# Side-chain recognition between a minibinder and a bacterial glycosyltransferase-like domain

The target was a bacterial glycosyltransferase subfamily 4-like N-terminal domain-containing protein.

Target sequence: MNVGIDISQVVYEGTGVGRYVREMVKQIIQLDTNNTYVLFGSSLRQRNKLETFCDEVKNSNPSVKTVIISLPPTILDWLWNILHIIPIPWFTGPLDVFWSSDWTQPPLGKGVRGITTIHDVSFLHYPESFDKTIISVQNHRLKWAKRECQHFLCDSEATKRDAEKLLHIDPSRLSVIYPGYSSALNT

Starting minibinder: EDDFEALFEFFENKDIFKDQRSKGFGGGVSDDPFELVEKALKYTKDNTDDKDLMKEKRDALKSTYNKGKKEGLLTEKEKKRFEKLLKVLE

Modelled complex:
Amino acid sequence: MNVGIDISQVVYEGTGVGRYVREMVKQIIQLDTNNTYVLFGSSLRQRNKLETFCDEVKNSNPSVKTVIISLPPTILDWLWNILHIIPIPWFTGPLDVFWSSDWTQPPLGKGVRGITTIHDVSFLHYPESFDKTIISVQNHRLKWAKRECQHFLCDSEATKRDAEKLLHIDPSRLSVIYPGYSSALNT
Amino acid sequence: EDDFEALFEFFENKDIFKDQRSKGFGGGVSDDPFELVEKALKYTKDNTDDKDLMKEKRDALKSTYNKGKKEGLLTEKEKKRFEKLLKVLE
């Protein structure tokens, strides 16, 4: 299968989401030799961090394909979460599966199955504690993900329960996958 | 607030896909942002029968345009190009 992964969040070094994506991708490409991986990343101002990560991955597994574009998060939010135009295969080429980031949900295109991660739903529990932009982006993104994705990966059992209760996602579409271990913690 | 101005800078950038790997895309991906968005809107309209979804996209695009005009973020050329995008969804 051709499996696409949105790795754009790796540019946010020192964040939990950035670490999650880096470690999950590294583990997947080491463990799974049966699929073809296409790493998709977009950054206007931090493109070099995407390039560095992609080079690291390709040194480890040369069969991995990479596509890097220079659209900032605001533009992808507008294109994908708000307008919901430009299917991801327009950038990556043909896919069977696409694993979207926690920030944007592209249209998938015909025959593409969607997966996305829900890291937490604190913005639903405590909306007054969150920037209104974060709430707006997550609400628009999850609207499309709920409609179009077949599976949702959760960071914890608590997040899975909240996704069922607060987002009304059928538990058969939810799975718990714990974040990987960072190499800095392994010293 | 601040990210809204970046949206209109996107429409000024003619080199958004200079990566060699980006050039391997299908014929639907343009280096011109207005042309890219126009093609995507036409594709969506041709592949969607849901009138409520199409109205939602039209309203969102119109809201973006109206705010850009009110905040003085659009040249006259950009206004004409945005109006062309809105006509695709009529």

All structures and binding outcomes were computed, and none was checked by experiment.

1. The first mutant combined L7M and Y43I. Binder Leu7, in helix 1, had packed against target Ile75 and Trp78, and Tyr43, in helix 2, against target Pro87 and Trp90. Scoring the pair suggested much poorer binding, so the starting design remained the parent sequence. No reliable pose emerged. Losing a flat aromatic face beside proline and tryptophan was a plausible cause, though the substitutions were not separated.

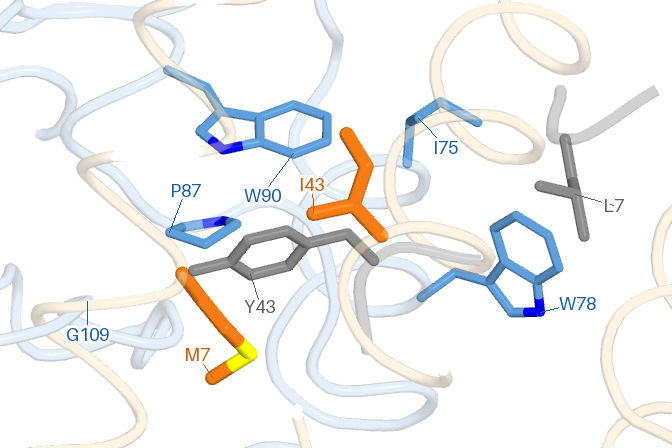
L7M and Y43I overlaid on the parent pose near target Ile75, Trp78, Pro87 and Trp90, with old side chains gray, new ones orange and target residues blue. Throughout, dashed lines are the polar contacts of just the one model drawn; a bond that most other predictions lack is treated as absent in the text.

2. G28L altered a binder loop glycine that grazed target Trp90, and K57L a helix 3 lysine hydrogen-bonded to the backbone of target Leu83 and His84. Taken together, they appeared to disfavor predicted binding strongly and were discarded. The complex could not be modelled with confidence. Leucine's side chain offers no hydrogen-bond donor, and replacing glycine may also have restricted the loop.

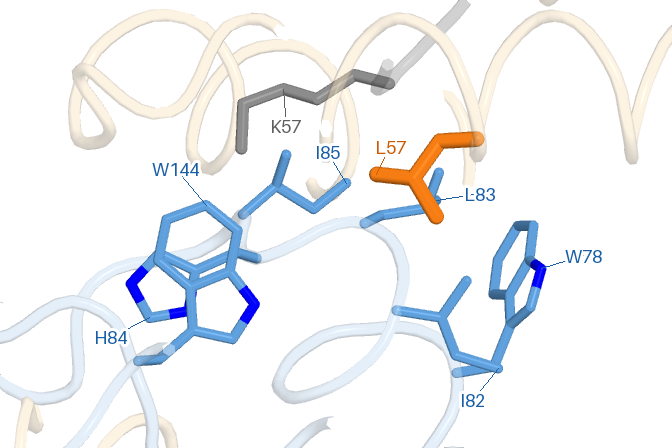
K57L overlaid on the parent pose near target Leu83, His84 and Ile85.

3. The next mutant carried A6F and E56Q. Binder Ala6 had only brushed target Ile75, while Glu56 formed a salt bridge with target Lys143. This mutant was predicted to bind about as strongly as the parent sequence, which was retained. Phe6 packed against target Leu44, Pro72 and Ile75, but Gln56 scarcely reached Lys143. Added packing may have offset the lost charge pair, or neither mattered much.

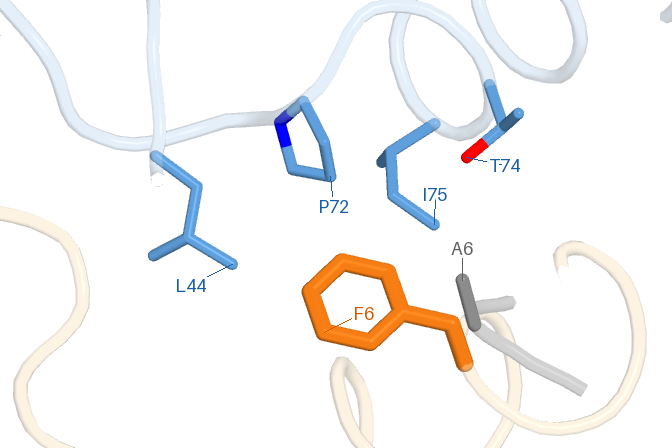
A6F beside target Leu44, Pro72 and Ile75.

4. F10N replaced a helix 1 ring resting on target Leu71 and Ile75, and S22A a loop serine without steady target contact. Scoring suggested poorer binding, and both were dropped. Asn10 lay against Pro72 and Ile75 and hydrogen-bonded to target Thr74, while Ala22 grazed Trp90 and Phe91. The pose shifted, moving binder Phe17 from target Ile69 and Phe91 to Leu71. A polar contact apparently did not compensate for a large hydrophobic ring.

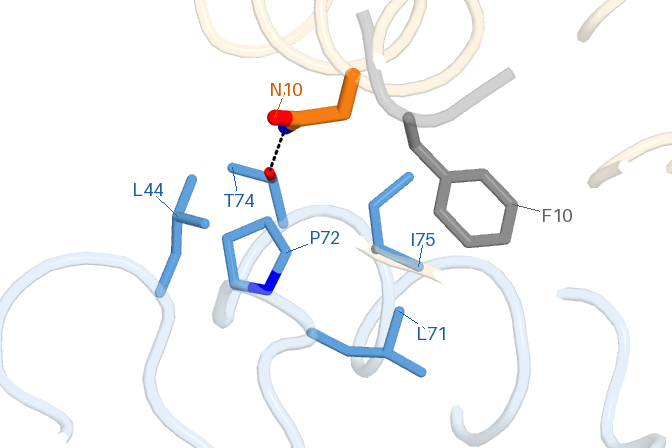
F10N among target Leu71, Pro72, Thr74 and Ile75.

5. D3H and D19I replaced two binder aspartates: Asp3 had hydrogen-bonded to target Thr74, and Asp19, in the loop, had formed a salt bridge with target Arg47. The pair appeared to disfavor predicted binding and was not kept. His3 only skimmed target Thr133. Ile19 packed against target Ile69 and Phe91, and binder Gln20 hydrogen-bonded to Arg47. These gains probably fell short of what the carboxylates had supplied.

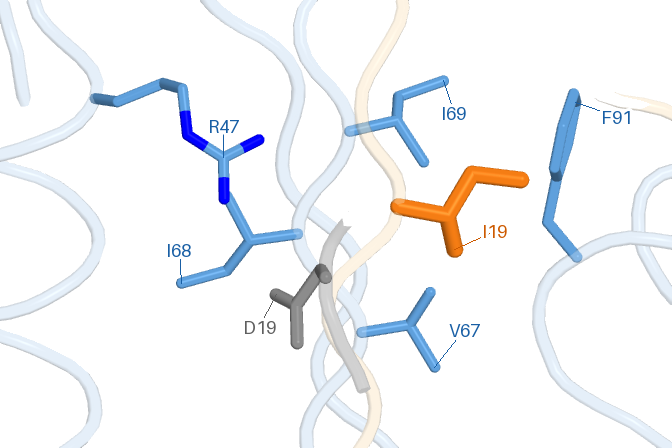
D19I near target Arg47, Ile69 and Phe91.

6. F10L and D19K changed the binder ring on target Leu71 and Ile75 and the acidic partner of target Arg47. The mutant was predicted to bind more weakly than the parent sequence and was set aside. Leu10 retained only Ile75, Lys19 found no steady partner, and the shifted pose cost binder Phe17 and Val29 their packing. Leucine may have been too small, and lysine carried the same charge as Arg47.

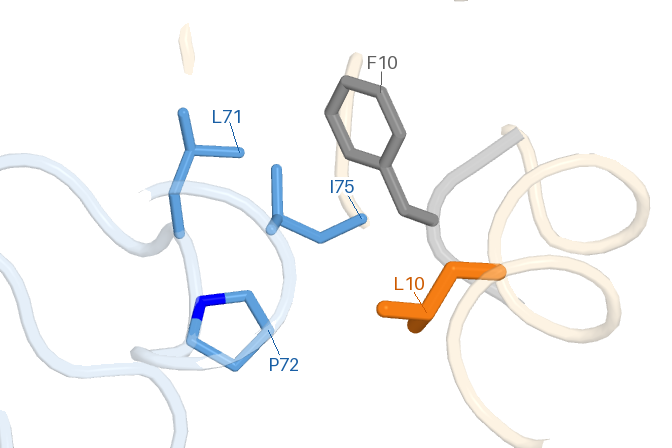
F10L beside target Leu71, Pro72 and Ile75.

7. V29I and A40V each enlarged a binder side chain. Loop Val29 had touched target Trp90, and Ala40, in helix 2, had nestled against target Ile85, Ile86 and Trp90. Scoring suggested far poorer binding, leaving the parent sequence in place. No dependable pose was obtained. Ala40 may have occupied a space too tight for a branched side chain.

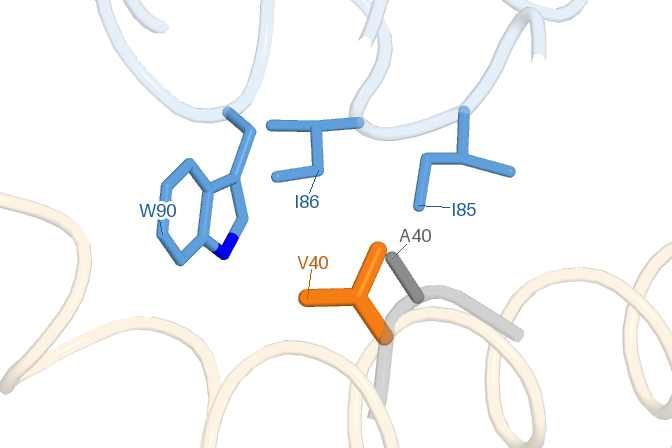
A40V against target Ile85, Ile86 and Trp90.

8. T44H changed a helix 2 threonine that barely reached target Ile85, and L53I a helix 3 leucine lying on target Trp144 and Arg147. Together they appeared to favor predicted binding, and the mutant became the parent sequence. His44 packed against target Ile85, Pro87 and Pro107 and hydrogen-bonded to the Ile86 backbone, while Ile53 kept only Trp144. Binder Gln20 gained a hydrogen bond to target Ser70, although Lys23 approached the like-charged Arg47. A ring able both to pack and to hydrogen-bond seemed suited to this target loop, but its contribution was not isolated.

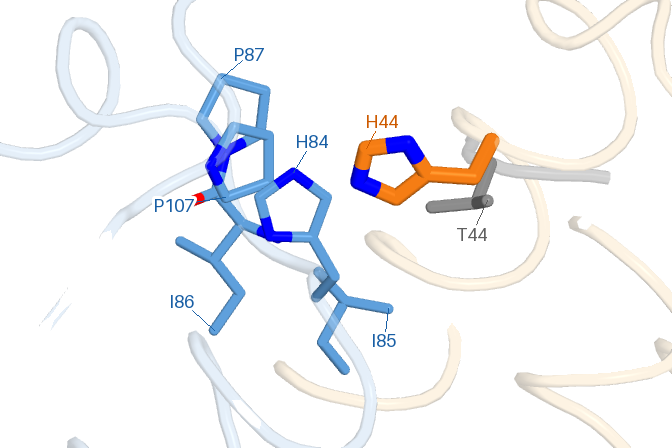
T44H among target Ile85, Ile86, Pro87 and Pro107.

9. Q20V and A40L followed. Binder Gln20 had touched target Ile69 and hydrogen-bonded to Ser70, and Ala40 had sat against target Ile85, Ile86 and Trp90. This mutant was predicted to bind far more weakly than the parent sequence and was rejected. Its placement was uncertain. As with valine, crowding at position 40 was a likely explanation, though Val20 also could not make glutamine's hydrogen bond.

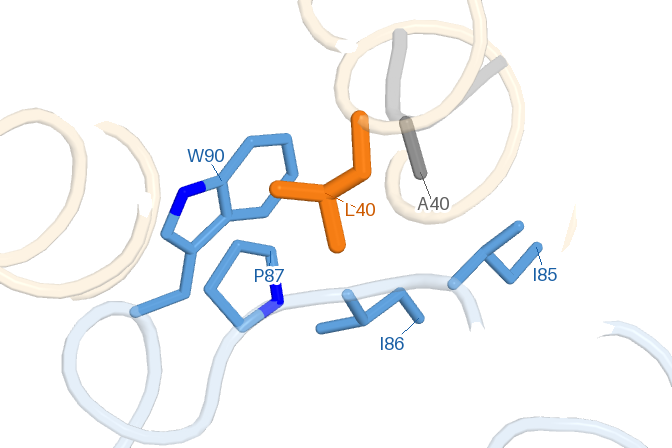
A40L overlaid on the parent pose near target Ile85, Ile86 and Trp90.

10. L7F enlarged the binder residue on target Ile75 and Trp78, and I53V shortened the one on target Trp144. Scoring suggested poorer binding, so neither was retained. Both new residues kept those partners, while binder Phe25 moved from target Val67 and Ile69 to Trp90. The contacts did not clearly explain the decline.

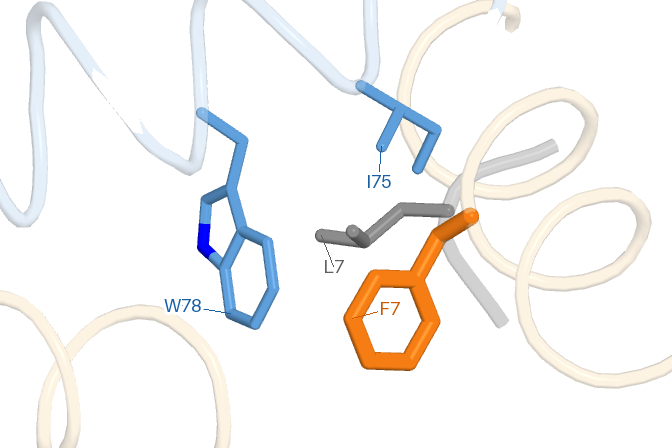
L7F against target Ile75 and Trp78.

11. Y43I was paired with K57V, replacing the binder ring on target Pro87 and Trp90 and the donor to the backbone of target Leu83 and His84. The combination appeared to disfavor predicted binding severely and was discarded. No credible pose resulted. Both positions had figured in earlier large losses, consistent with a need for the ring, the donor or both.

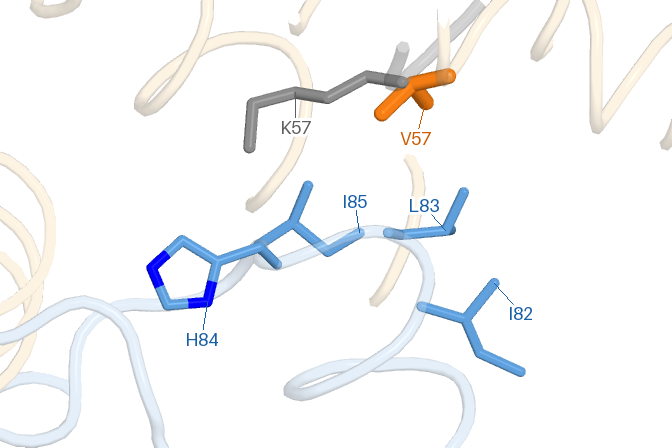
K57V overlaid on the parent pose near target Leu83, His84 and Ile85.

12. G27M altered a binder loop glycine with no lasting contact, and T64I a helix 3 threonine that packed against and hydrogen-bonded to target Trp78. The mutant was predicted to bind more weakly than the parent sequence, which stood. Met27 reached target Trp90, but Ile64 held no steady contact, and binder Phe25 left target Val67 and Phe91. The threonine hydroxyl may have suited Trp78 better than added hydrocarbon.

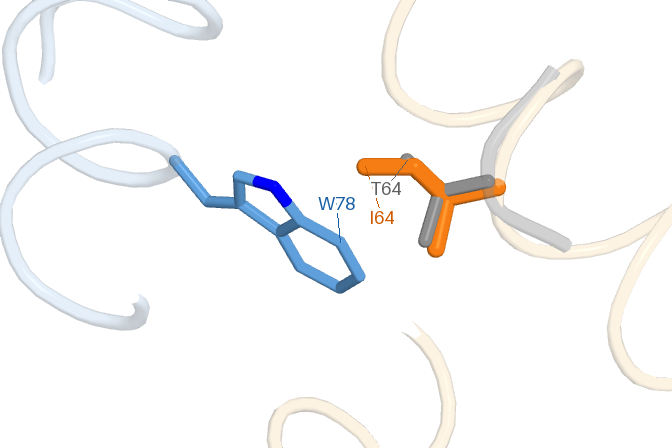
T64I near target Trp78.

13. D3E lengthened a binder aspartate that by then only grazed target Thr74, and L74M changed a binder loop leucine without steady target contact. Scoring suggested better binding, and this mutant became the parent sequence. Glu3 packed against Thr74, while Met74 still had no regular partner. The pose shifted: binder Ile16 met target Ser70 and Leu71, binder Phe82 met target Trp78, Gln20 lost its contacts, and Lys23 drew away from target Arg47. The gain may have come from this reseating, which could not be assigned to either substitution.

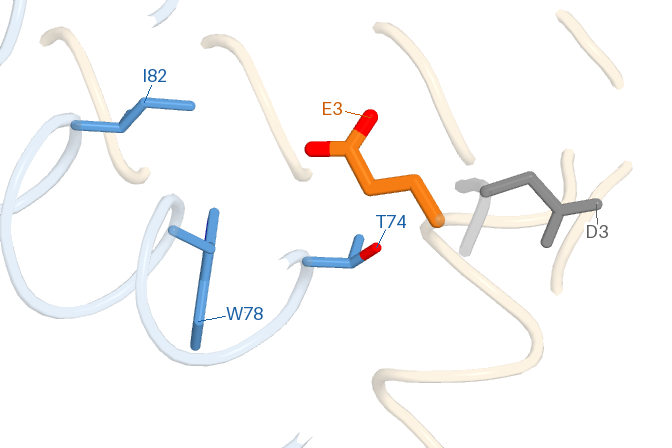
D3E with target Thr74, Trp78 and Ile82.

14. F25L and G26Q changed neighbors in the binder loop. Phe25 had packed against target Val38, Lys65, Thr92 and Gly93, and Gly26 had brushed Gly93. Taken together, they appeared binding-neutral in the prediction and were not adopted. Leu25 lay on target Phe91, while Gln26 packed against Trp90 and Gly93 and formed a main-chain hydrogen bond with Trp90. The loop seemed to have traded one arrangement for a comparable one.

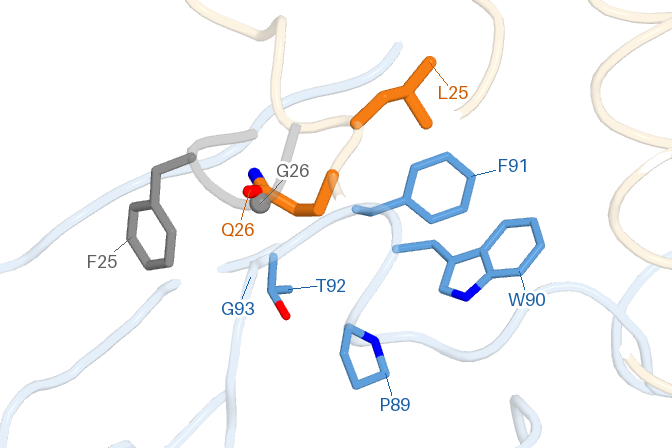
F25L and G26Q near target Trp90, Phe91, Thr92 and Gly93, with the parent overlaid on the mutant pose.

15. F10A trimmed the binder ring on target Leu71 and Ile75, and K23L replaced a loop lysine that skimmed target Val67. This mutant was predicted to bind more weakly than the parent sequence and was dropped. Ala10 kept only Ile75, and Leu23 packed against target Ile69 and Phe91 as binder Phe17 lost Phe91. Like asparagine and leucine, alanine did not reach Leu71, suggesting that position 10 needed phenylalanine's size.

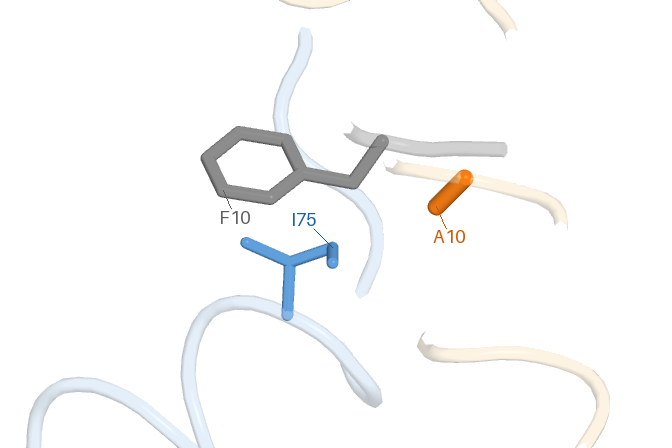
F10A beside target Ile75, with the parent overlaid on the mutant pose.

16. I16N and Y43R introduced polar side chains where binder Ile16 had rested on target Ser70 and Leu71, and Tyr43 on target Pro87 and Trp90. Scoring suggested much poorer binding, and the parent sequence was kept. No trustworthy pose was found. Both substitutions probably sacrificed nonpolar packing, and arginine, like isoleucine, lacked the aromatic ring of Tyr43.

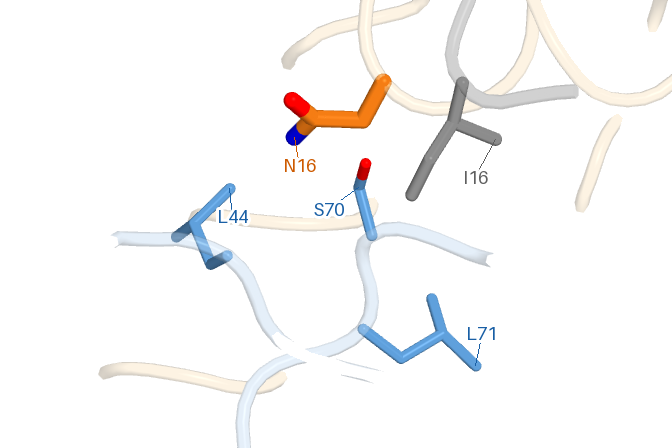
I16N overlaid on the parent pose near target Ser70 and Leu71.

17. Q20S shortened a binder glutamine now without steady contact, and K57R exchanged the lysine bonded to the backbone of target Leu83 and His84. The pair appeared binding-neutral in the prediction and was not carried forward. Ser20 grazed target Arg47, Ile68 and Ile69, while Arg57 preserved the backbone hydrogen bonds. Set against the leucine and valine mutants, this suggested that position 57 needed a long, positively charged donor.

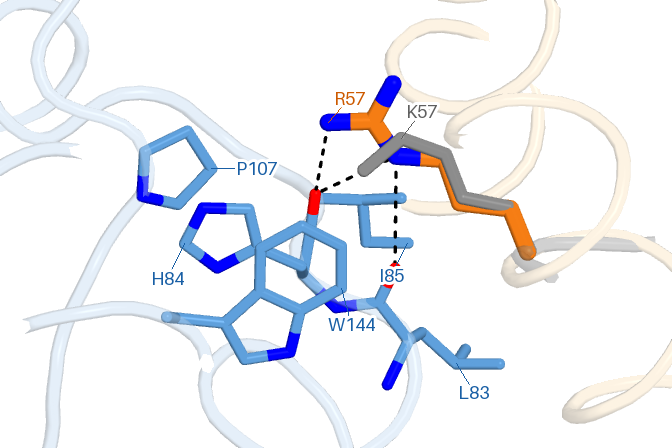
K57R near target Leu83, His84 and Ile85.

The best design was mutant 13, carrying D3E, T44H, L53I and L74M. It had a confidently modelled interface and was predicted to bind better than the starting design.

Final sequence: EDEFEALFEFFENKDIFKDQRSKGFGGGVSDDPFELVEKALKYHKDNTDDKDIMKEKRDALKSTYNKGKKEGLMTEKEKKRFEKLLKVLE

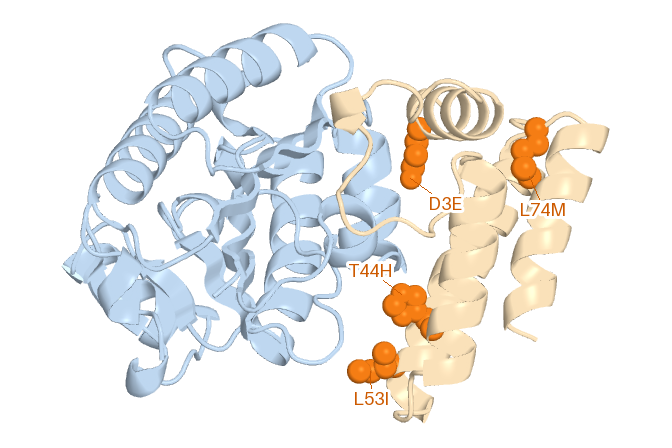
The final complex, with the target pale blue, the binder pale orange and side chains differing from the start as orange spheres.

The predictions favored a binder that covered the target's hydrophobic surface with closely fitted side chains, although paired substitutions left each positional preference an inference. Against target Leu71, Ile75 and Trp78, they favored binder Leu7, Phe10 and Ile16, supported by Phe11 and Leu61. Against target Ile85 to Trp90, they favored a small Ala40, an aromatic Tyr43 and a His44 that both packed and hydrogen-bonded.

The favored polar residues were an acidic Asp19 for target Arg47, lysine or arginine at 57 for the Leu83 and His84 backbone, and Thr64 for Trp78. In the final model, binder Glu3 rested on target Thr74, Ile53 lay on Trp144, and loop residues Arg21 and Ser22 paired with the backbone of target Ile68. The predictions tolerated change at binder positions 6, 25, 26 and 56. They argued against enlarging Ala40, removing the rings at 10 or 43, reversing the charge at 19, or trading the polar groups at 19, 57 and 64 for hydrocarbon.